# Side-chain swaps in an antibody Fv against an archaeal peroxiredoxin

The target is a peroxiredoxin from Archaea: MMTMETTRSEVRKKNKLVLVVSKGTLDGAYPAFILATTAAAQGMDVYMYFTFGGMKLLTKGQLENLSTSKDLGLTTEQLKELVARGGMPTIDQMLKMAAEAGVHINACSPTMKLFGTTKENLVLPEADVVGASTFLEWASDPDAITLFI

The starting Fv, with its heavy and light chains each numbered sequentially: VH: EVQLQESGPSLVKPSQTLSLTCSVTGDSIRGRYWSWIRKFPGNKLEYMGYISSGGSTYYHPSLKSRISITRDTSKNQYYLQLNSVTTEDTATYYCARPPQIYWGQGTSVTVSS VL: DIVLTQSPATLSVTPGDSVSLSCRASQSVWFFLHWYQQKSHESPRLLIKYAEILDSGIPSRFSGSGSGTDFTLSINSVETEDFGMYFCQQLLKYPYTFGGGTKLEIK

Co-folded model of the target and the binder:
């Protein structure tokens, strides 16, 4: 904390994090949830927008079928075992914890129409179903950090 | 600033239902999780359950047959109902906003004849 | 259920001392652990979020460390207002559980 704040005294602090989550890989999901949860813990207003591949992270029954990035050099079974032995939360747990922490969980409406996903298919009943115009309202905030993951 | 305040009876007879209200100011209860926690004599804390932003609930397994958490978004209040109380339910009851950043002041409830 | 064991049960110190309070989980909770302070007749006050993040308004003499199963709350140069109970809570698996507490008292 002290060293980072000292080296960044010239940078205006941002109070909102807007994440587009487009990857449904196991190893892609963890960075998204870690950033969202950490930002929320630091007092930021956090919006996650799940689209295309990322929709798997919100869809009942698909959390068990997440692929693993080729670049990681591990099979999905190997990664799942490392996660379990390391005591890391499952993706389902990470999602629920993000929601409890006040992270705004949003499903991309065009993606749902494309994939035939209904709101009843979502693992979190509280997730909002929104379109790109709503996303752009969040992302247009000059105090927002916007990341595509 | 978010503020939570518990209200309800301080004395309840065994076998009756304990009903508590949490009044929330400074934020809408819609769109957030809201929880109940109790502290027994002897400093033991128990997470009783929550109502989610979508209205679904989670309850501690030991309470599942007797507990109900509900809300009224128009009054910006949420509620605890604990049925068939015994002296073992004597505790200070807190409402809290997950992940327990904001706590109410607490209300002491005694279950006694 | 995940059991959190806090030690010591009581810690007697003189203002100005530096102290460390321990919380040990029966299984990994990764970094999903909060620390609370509770003074007599008050509600719990959040000190540390997710093992190491100081809550807004908490003095910098408080710090948290650890991950997995072993966690420490440190108070550098205890002040008179710091005496009271300290609890840890895990937030990884339902039911969420609390430690039994450490009482910090004046020597």
């Amino acid at each position: 904390m002290m060293t980072m704040e000292t080296t960044r005294s010239e940078v205006r602090k941002k109070n909102k994090l807007v994440l587009v989550v487009s990857k449904g890989t196991l190893d892609g999901a963890y960075p998204a949830f870690i950033l969202a949860t950490t930002a929320a813990a630091q007092g930021m207003d956090v919006y996650m927008y799940f689209t295309f591949g990322g929709m798997k992270l919100l869809t009942k029954g698909q959390l068990e079928n997440l692929s693993t990035s080729k670049d990681l050099g591990l099979t999905t079974e190997q990664l799942k075992e490392l996660v379990a032995r390391g005591g890391m939360p499952t993706i389902d747990q990470m999602l629920k914890m993000a929601a409890e922490a006040g992270v705004h969980i949003n499903a991309c409406s065009p993606t749902m129409k494309l994939f035939g996903t209904t709101k009843e298919n979502l693992v979190l009943p509280e997730a909002d179903v929104v379109g790109a115009s709503t996303f752009l309202e969040w992302a247009s905030d000059p105090d927002a950090i916007t990341l595509f993951i | 600033e978010v503020q939570l305040q518990e209200s309800g009876p301080s004395l309840v007879k065994p076998s009756q239902t304990l009903s508590l209200t949490c009044s929330v100011t400074g934020d809408s209860i819609r769109g957030r999780y809201w929880s109940w926690i109790r502290k027994f004599p002897g400093n033991k804390l128990e997470y009783m359950g929550y109502i989610s932003s979508g209205g679904s609930t989670y309850y501690h397994p030991s309470l599942k047959s007797r507990i109900s958490i509900t809300r009224d978004t128009s009054k910006n209040q949420y509620y605890l109902q604990l049925n068939s109380v015994t002296t073992e339910d004597t505790a200070t009851y807190y409402c809290a906003r997950p992940p327990q950043i904001y706590w109410g002041q607490g209300t002491s409830v005694t279950v006694s004849s | 259920d995940i059991v959190l064991t806090q030690s010591p049960a009581t810690l007697s110190v003189t203002p100005g001392d530096s102290v460390s309070l321990s919380c040990r989980a029966s299984q990994s909770v990764w970094f999903f652990l909060h620390w609370y302070q509770q003074k007599s007749h008050e509600s719990p006050r959040l000190l540390i979020k997710y093992a190491e993040i100081l809550d807004s308004g908490i003095p910098s003499r408080f710090s948290g460390s650890g991950s997995g199963t072993d966690f420490t709350l440190s108070i550098n140069s205890v002040e008179t207002e710091d005496f009271g109970m300290y609890f840890c809570q895990q937030l990884l698996k339902y039911p969420y559980t609390f430690g039994g507490g450490t009482k910090l008292e004046i020597k």

All structures and binding outcomes here are computed predictions, with no measured affinities behind them.

## Trial 1: heavy Pro98Asn and Pro99Ser

Swapping heavy Pro98Asn and Pro99Ser in CDR-H3 raises predicted affinity sharply. The two prolines only graze the target around Glu100 and Ala101. Asn98 stays just as loosely placed, but Ser99 settles against target Ala101.

Elsewhere, heavy Ser52 gains a hydrogen bond to target Glu126, and light Leu92 trades target Met97 for Gln93. Proline restricts the backbone, so a freer loop may let the Fv seat differently, though neither swap can be credited alone. This variant becomes the working design.

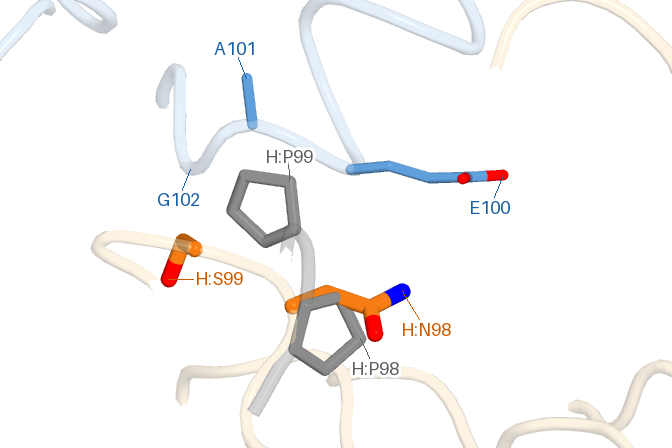
Heavy Pro98Asn and Pro99Ser near target Glu100, Ala101 and Gly102, with the old binder laid onto the new pose, old side chains in gray, new ones in orange and target residues in blue. Dashes in these pictures mark polar contacts in a single prediction; some don't hold up in repeat predictions, and the text doesn't count them.

## Trial 2: heavy Ser52Lys

Heavy Ser52Lys, in CDR-H2, is predicted to be strongly deleterious. Lysine forms a salt bridge with target Glu126 in place of serine's hydrogen bond, which looks attractive on paper. But a long, charged side chain gives up motion and water to make such a pair, and this spot may simply suit something smaller. Ser52 stays.

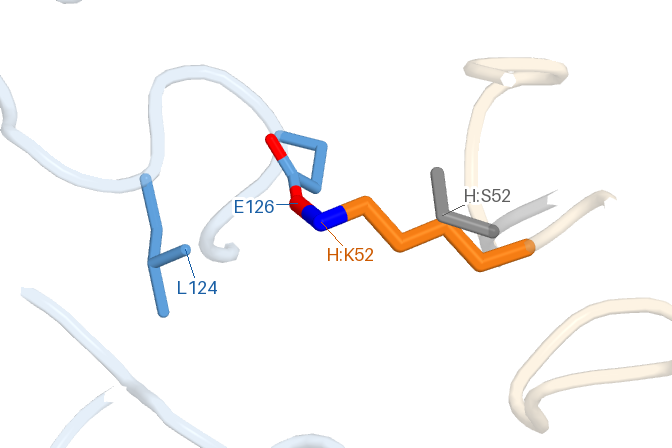
Heavy Ser52Lys beside target Leu124 and Glu126.

## Trial 3: light Leu92Ala

With light Leu92Ala in CDR-L3, the design is much less likely to bind, by the model. Leucine rests against target Pro89 and Gln93, while alanine's methyl group hardly reaches either. The likely cost is lost nonpolar packing, and the swap is dropped.

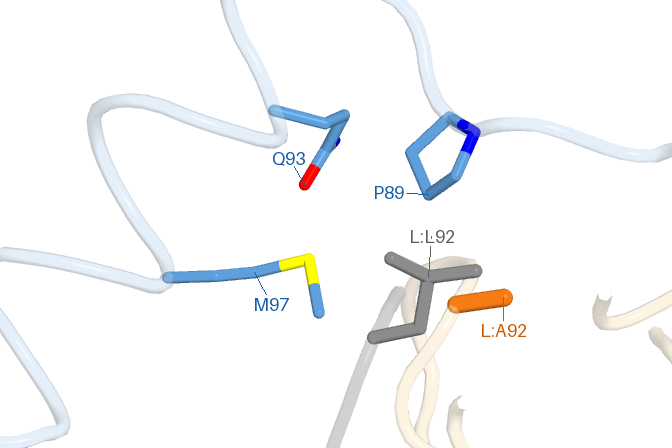
Light Leu92Ala with target Pro89, Gln93 and Met97.

## Trial 4: heavy Ser53Asp and Ser99Thr, light Tyr50Ile and Leu91Met

Heavy Ser53Asp and Ser99Thr, combined with light Tyr50Ile and Leu91Met, rank lower than the working design. Heavy Thr99 and light Ile50 keep their predecessors' contacts with target Ala101 and Ala41, respectively. Heavy Asp53 loses a faint contact with target Glu126, possibly through charge repulsion.

Light Met91 only brushes target Met97, where leucine sat snugly, and light Phe32 slips off target Met94. New contacts, including a hydrogen bond from heavy Tyr50 to target Glu100, apparently do not compensate. No single swap can be blamed, and none is kept.

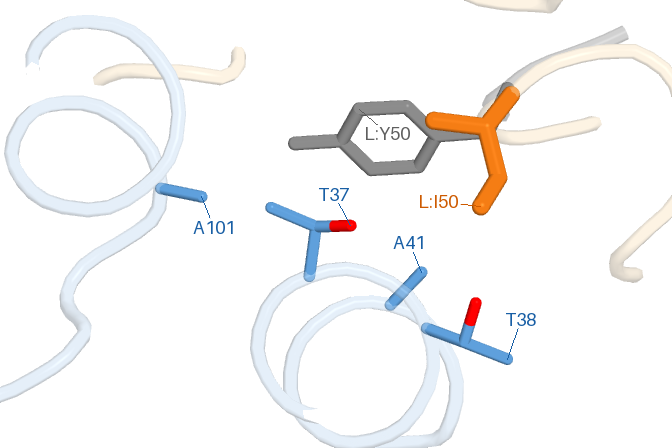
Light Tyr50Ile with target Thr37, Thr38, Ala41 and Ala101.

## Trial 5: heavy Ser56Arg and light Leu92Tyr

Pairing heavy Ser56Arg with light Leu92Tyr is predicted to be highly damaging. The model cannot place this Fv reliably, so there are no new contacts to read. Heavy Ser56, in CDR-H2, only skims target Pro125 and Glu126, whereas light Leu92 supplies real packing. Both replacements are bulkier and either could crowd the interface. Both are discarded.

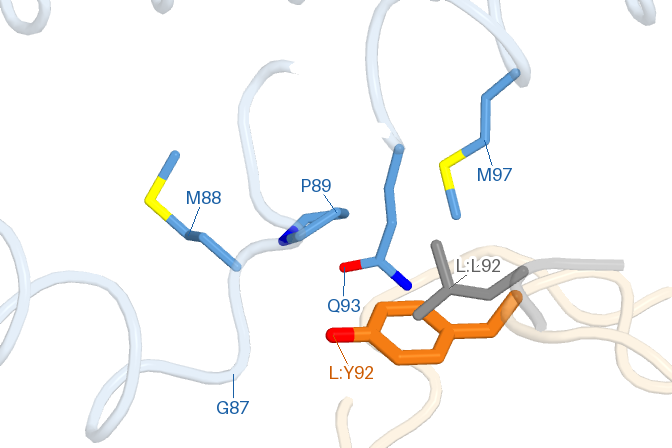
Light Leu92Tyr with target Gly87, Met88, Pro89, Gln93 and Met97.

## Trial 6: heavy Ser56Lys and Asn98Gly, light Ile53Val and Tyr94Ser

When heavy Ser56Lys and Asn98Gly join light Ile53Val and Tyr94Ser, predicted affinity falls steeply. Again no trustworthy pose emerges. In the working design, light Tyr94 hydrogen-bonds to target Glu100, a reach serine probably cannot match, and light Ile53 leans on target Ala41. The two heavy positions make only glancing contact. Losing the tyrosine is a plausible cause but is not isolated, and the set is left behind.

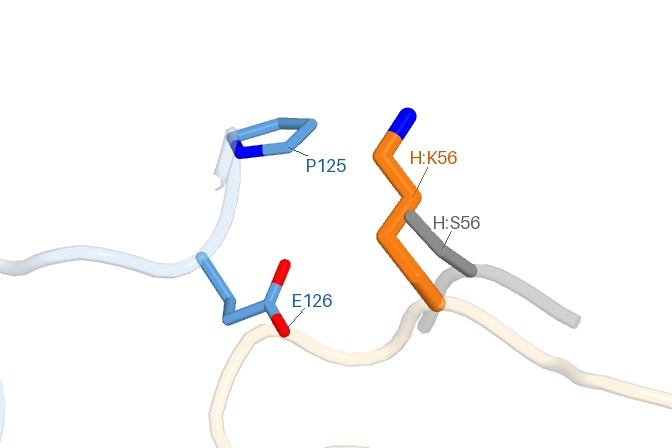
Heavy Ser56Lys near target Pro125 and Glu126.

## Trial 7: light Leu92Phe

Light Leu92Phe ranks lower. The ring keeps leucine's contact with target Pro89 and exchanges Gln93 for Met88 and Met97, but neighboring light Phe32 loses target Met94. A rigid ring may fit here only at the expense of nearby packing, so leucine is retained.

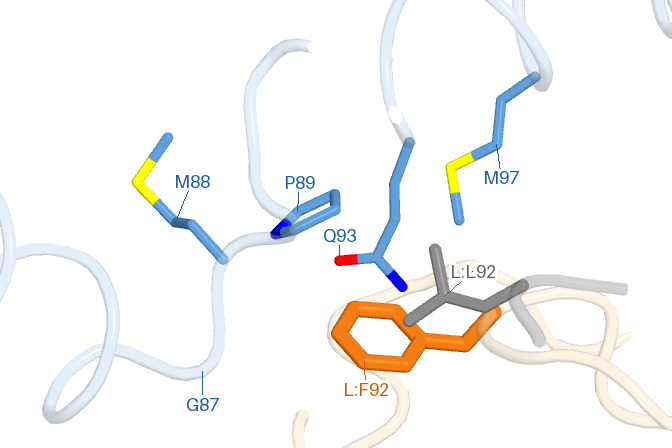
Light Leu92Phe among target Gly87, Met88, Pro89, Gln93 and Met97.

## Trial 8: light Leu92Arg and Tyr96Ser

Together, light Leu92Arg and Tyr96Ser in CDR-L3 make binding far less likely, by the model. The pose is too uncertain to interpret. Arginine would bring a charge to the largely nonpolar patch around target Pro89, while serine removes a tyrosine that lies against target Glu100 and hydrogen-bonds to it. Either could explain the result, and neither goes forward.

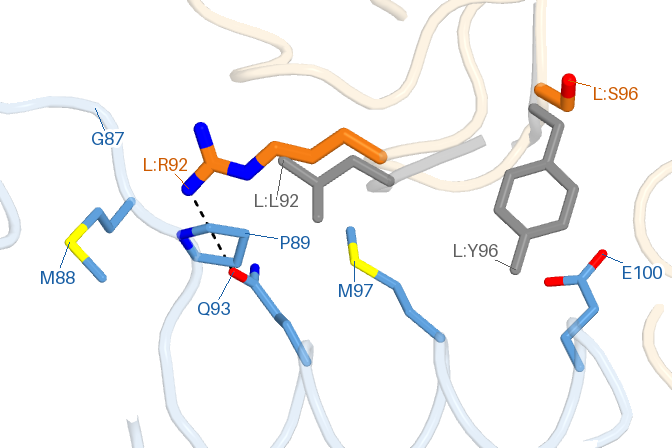
Light Leu92Arg and Tyr96Ser with target Gly87, Met88, Pro89, Gln93, Met97 and Glu100.

## Trial 9: heavy Ser52His and light Lys49Ile

The combination of heavy Ser52His and light Lys49Ile is predicted to be deleterious. His52 still touches target Glu126 but lacks serine's hydrogen bond. Ile49, a framework residue, contacts target Ala41 and Gln42 but cannot replace lysine's hydrogen bond to the Ala41 backbone.

The pose shifts: heavy Arg32 finds a salt bridge with target Asp45, and light Tyr96 stops packing against target Glu100. The lost hydrogen bonds may have helped hold the Fv in position. The working design is unchanged.

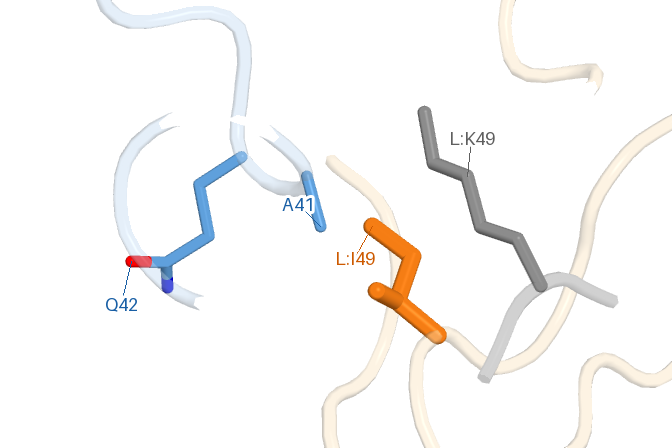
Light Lys49Ile next to target Ala41 and Gln42.

## Trial 10: light Leu92Met

Light Leu92Met is predicted to be beneficial. Methionine keeps target Pro89 and reaches Met97 in place of Gln93. Phenylalanine also reaches Met97 yet ranks lower, so that contact alone is not the explanation. More likely, a flexible, unbranched side chain fills the space without disturbing its neighbors. Met92 enters the working design.

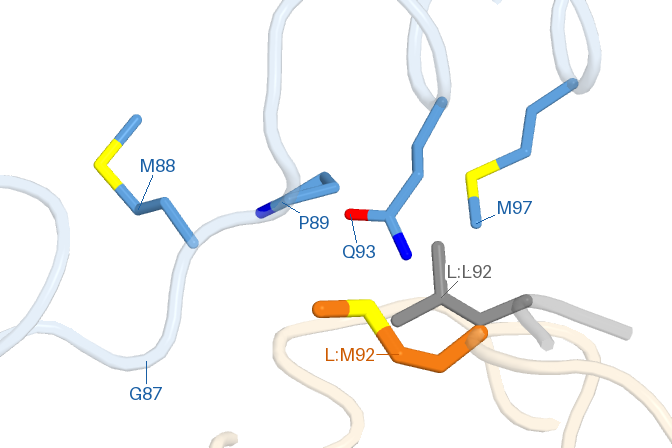
Light Leu92Met with target Gly87, Met88, Pro89, Gln93 and Met97.

## Trial 11: light Ser28His and Met92Tyr

Light Ser28His plus Met92Tyr brings a large decrease in predicted affinity. The model finds no dependable pose. Ser28, in CDR-L1, hydrogen-bonds to the backbone of target Gly87, a close approach that histidine may not manage. Tyrosine at light 92 also features in trial 5, which casts suspicion on it, although both times it comes with another swap. Ser28 and Met92 remain.

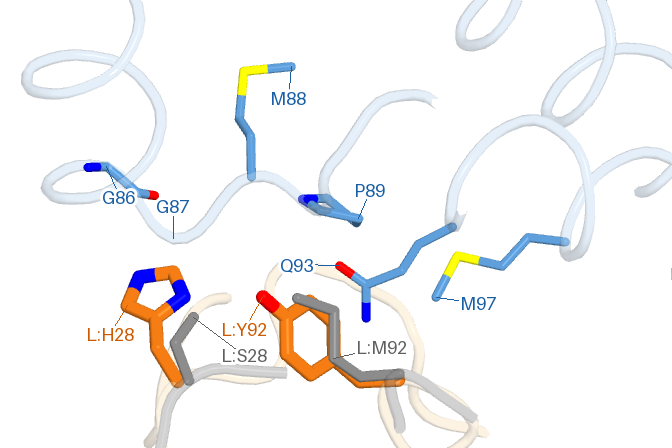
Light Ser28His and Met92Tyr near target Gly86, Gly87, Met88, Pro89, Gln93 and Met97.

## Trial 12: light Phe32Tyr

On its own, light Phe32Tyr in CDR-L1 lowers predicted affinity. Phenylalanine nestles against target Pro89, Met94 and Met97, while tyrosine holds only Met97. Heavy Ser99 also loses target Ala101, and light Tyr50 loses target Thr37. In this setting, the added hydroxyl may nudge the ring out of its nonpolar seat. The working design keeps phenylalanine.

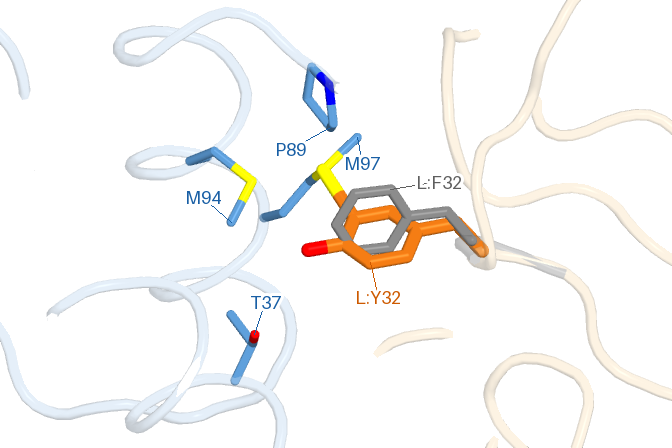
Light Phe32Tyr with target Thr37, Pro89, Met94 and Met97.

## Trial 13: heavy Gly54Ser, Ser99Pro and Ile101Asp, light Phe32Tyr

With heavy Gly54Ser, Ser99Pro and Ile101Asp alongside light Phe32Tyr, predicted affinity increases. Heavy Ser54, in CDR-H2, lies against target Pro125 and Glu126, where glycine made almost no contact. The restored heavy Pro99 keeps contact with target Ala101, and heavy 101 has no lasting contact as either residue. Light Tyr32 now holds target Pro89 as well as Met97, though not Met94.

Heavy Asn98 gains a hydrogen bond to target Glu100, heavy Arg32 meets target Gly102, and light Tyr50 picks up target Met97 as light Met92 lets it go. Since Phe32Tyr alone ranks lower, the heavy swaps seem to offset or accommodate it, but their shares cannot be separated. The whole set is carried forward.

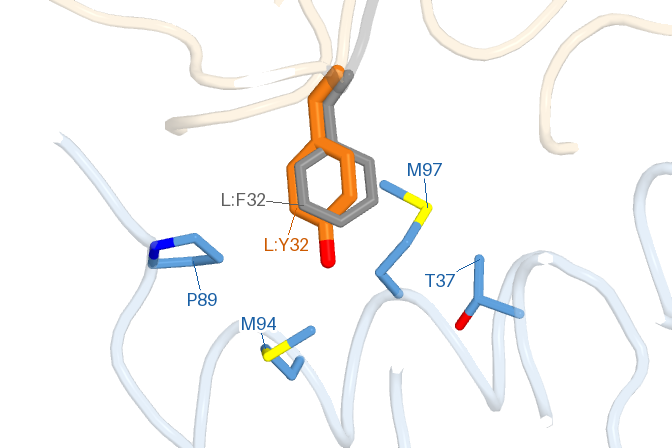
Light Phe32Tyr with target Thr37, Pro89, Met94 and Met97.

## Trial 14: light Tyr32Glu

Light Tyr32Glu is predicted to be severely damaging. No convincing pose remains. The swap removes the ring that covers target Pro89 and Met97 and offers that greasy surface a carboxylate, which is probably costly to bury. Tyrosine stays.

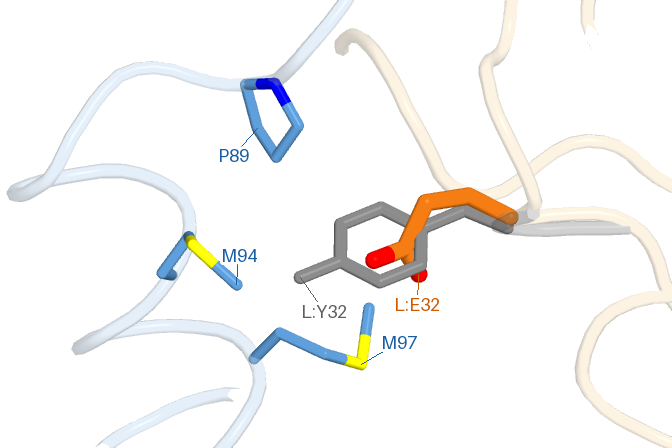
Light Tyr32Glu, laid onto the earlier design's pose, with target Pro89, Met94 and Met97.

## The final design

The best design overall comes from trial 13: VH: EVQLQESGPSLVKPSQTLSLTCSVTGDSIRGRYWSWIRKFPGNKLEYMGYISSSGSTYYHPSLKSRISITRDTSKNQYYLQLNSVTTEDTATYYCARNPQDYWGQGTSVTVSS VL: DIVLTQSPATLSVTPGDSVSLSCRASQSVWFYLHWYQQKSHESPRLLIKYAEILDSGIPSRFSGSGSGTDFTLSINSVETEDFGMYFCQQLMKYPYTFGGGTKLEIK

It differs from the start by heavy Gly54Ser, Pro98Asn and Ile101Asp, and light Phe32Tyr and Leu92Met. It ranks far higher than the starting Fv, and its interface is modelled with confidence.

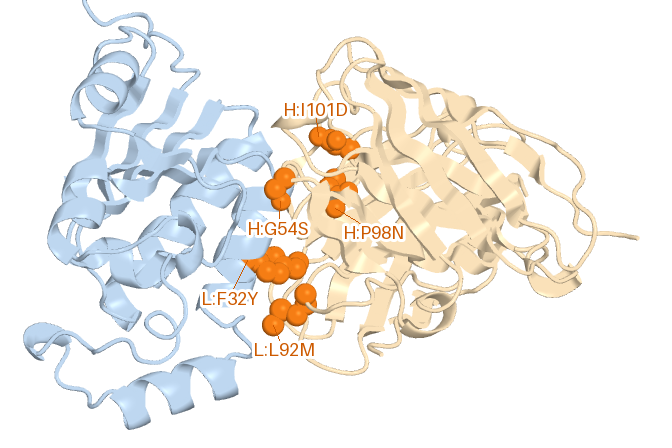
The whole final complex, with the target in pale blue, the binder in pale orange and side chains that differ from the start as orange spheres.

## What this target wants from a binder

The predictions favor nonpolar cover for the target patch formed by Ile34, Met88, Pro89, Met94 and Met97. Light Trp30, never varied here, spans much of it, helped by an aromatic ring at light 32 and leucine at light 91. At light 92, methionine ranks above leucine, while phenylalanine and especially alanine rank below.

Around that patch, the favored designs offer hydrogen-bond donors. Light Tyr94, light Tyr96 and heavy Asn98 meet target Glu100, and heavy Tyr33 meets target Glu126, with small serines at heavy 52 and 54 nearby. Light Ser28 and Lys49 reach the target backbone at Gly87 and Ala41, respectively, with light Tyr50 and Ile53 also resting on Ala41. Much of the support for these positions comes from modelled contacts and grouped swaps, so their individual worth is less certain.

The predictions argue against a negative charge at light 32 and against lysine at heavy 52, even with its salt bridge. More tentatively, they disfavor tyrosine or arginine at light 92, long basic residues at heavy 56, and shrinking the tyrosines that reach target Glu100.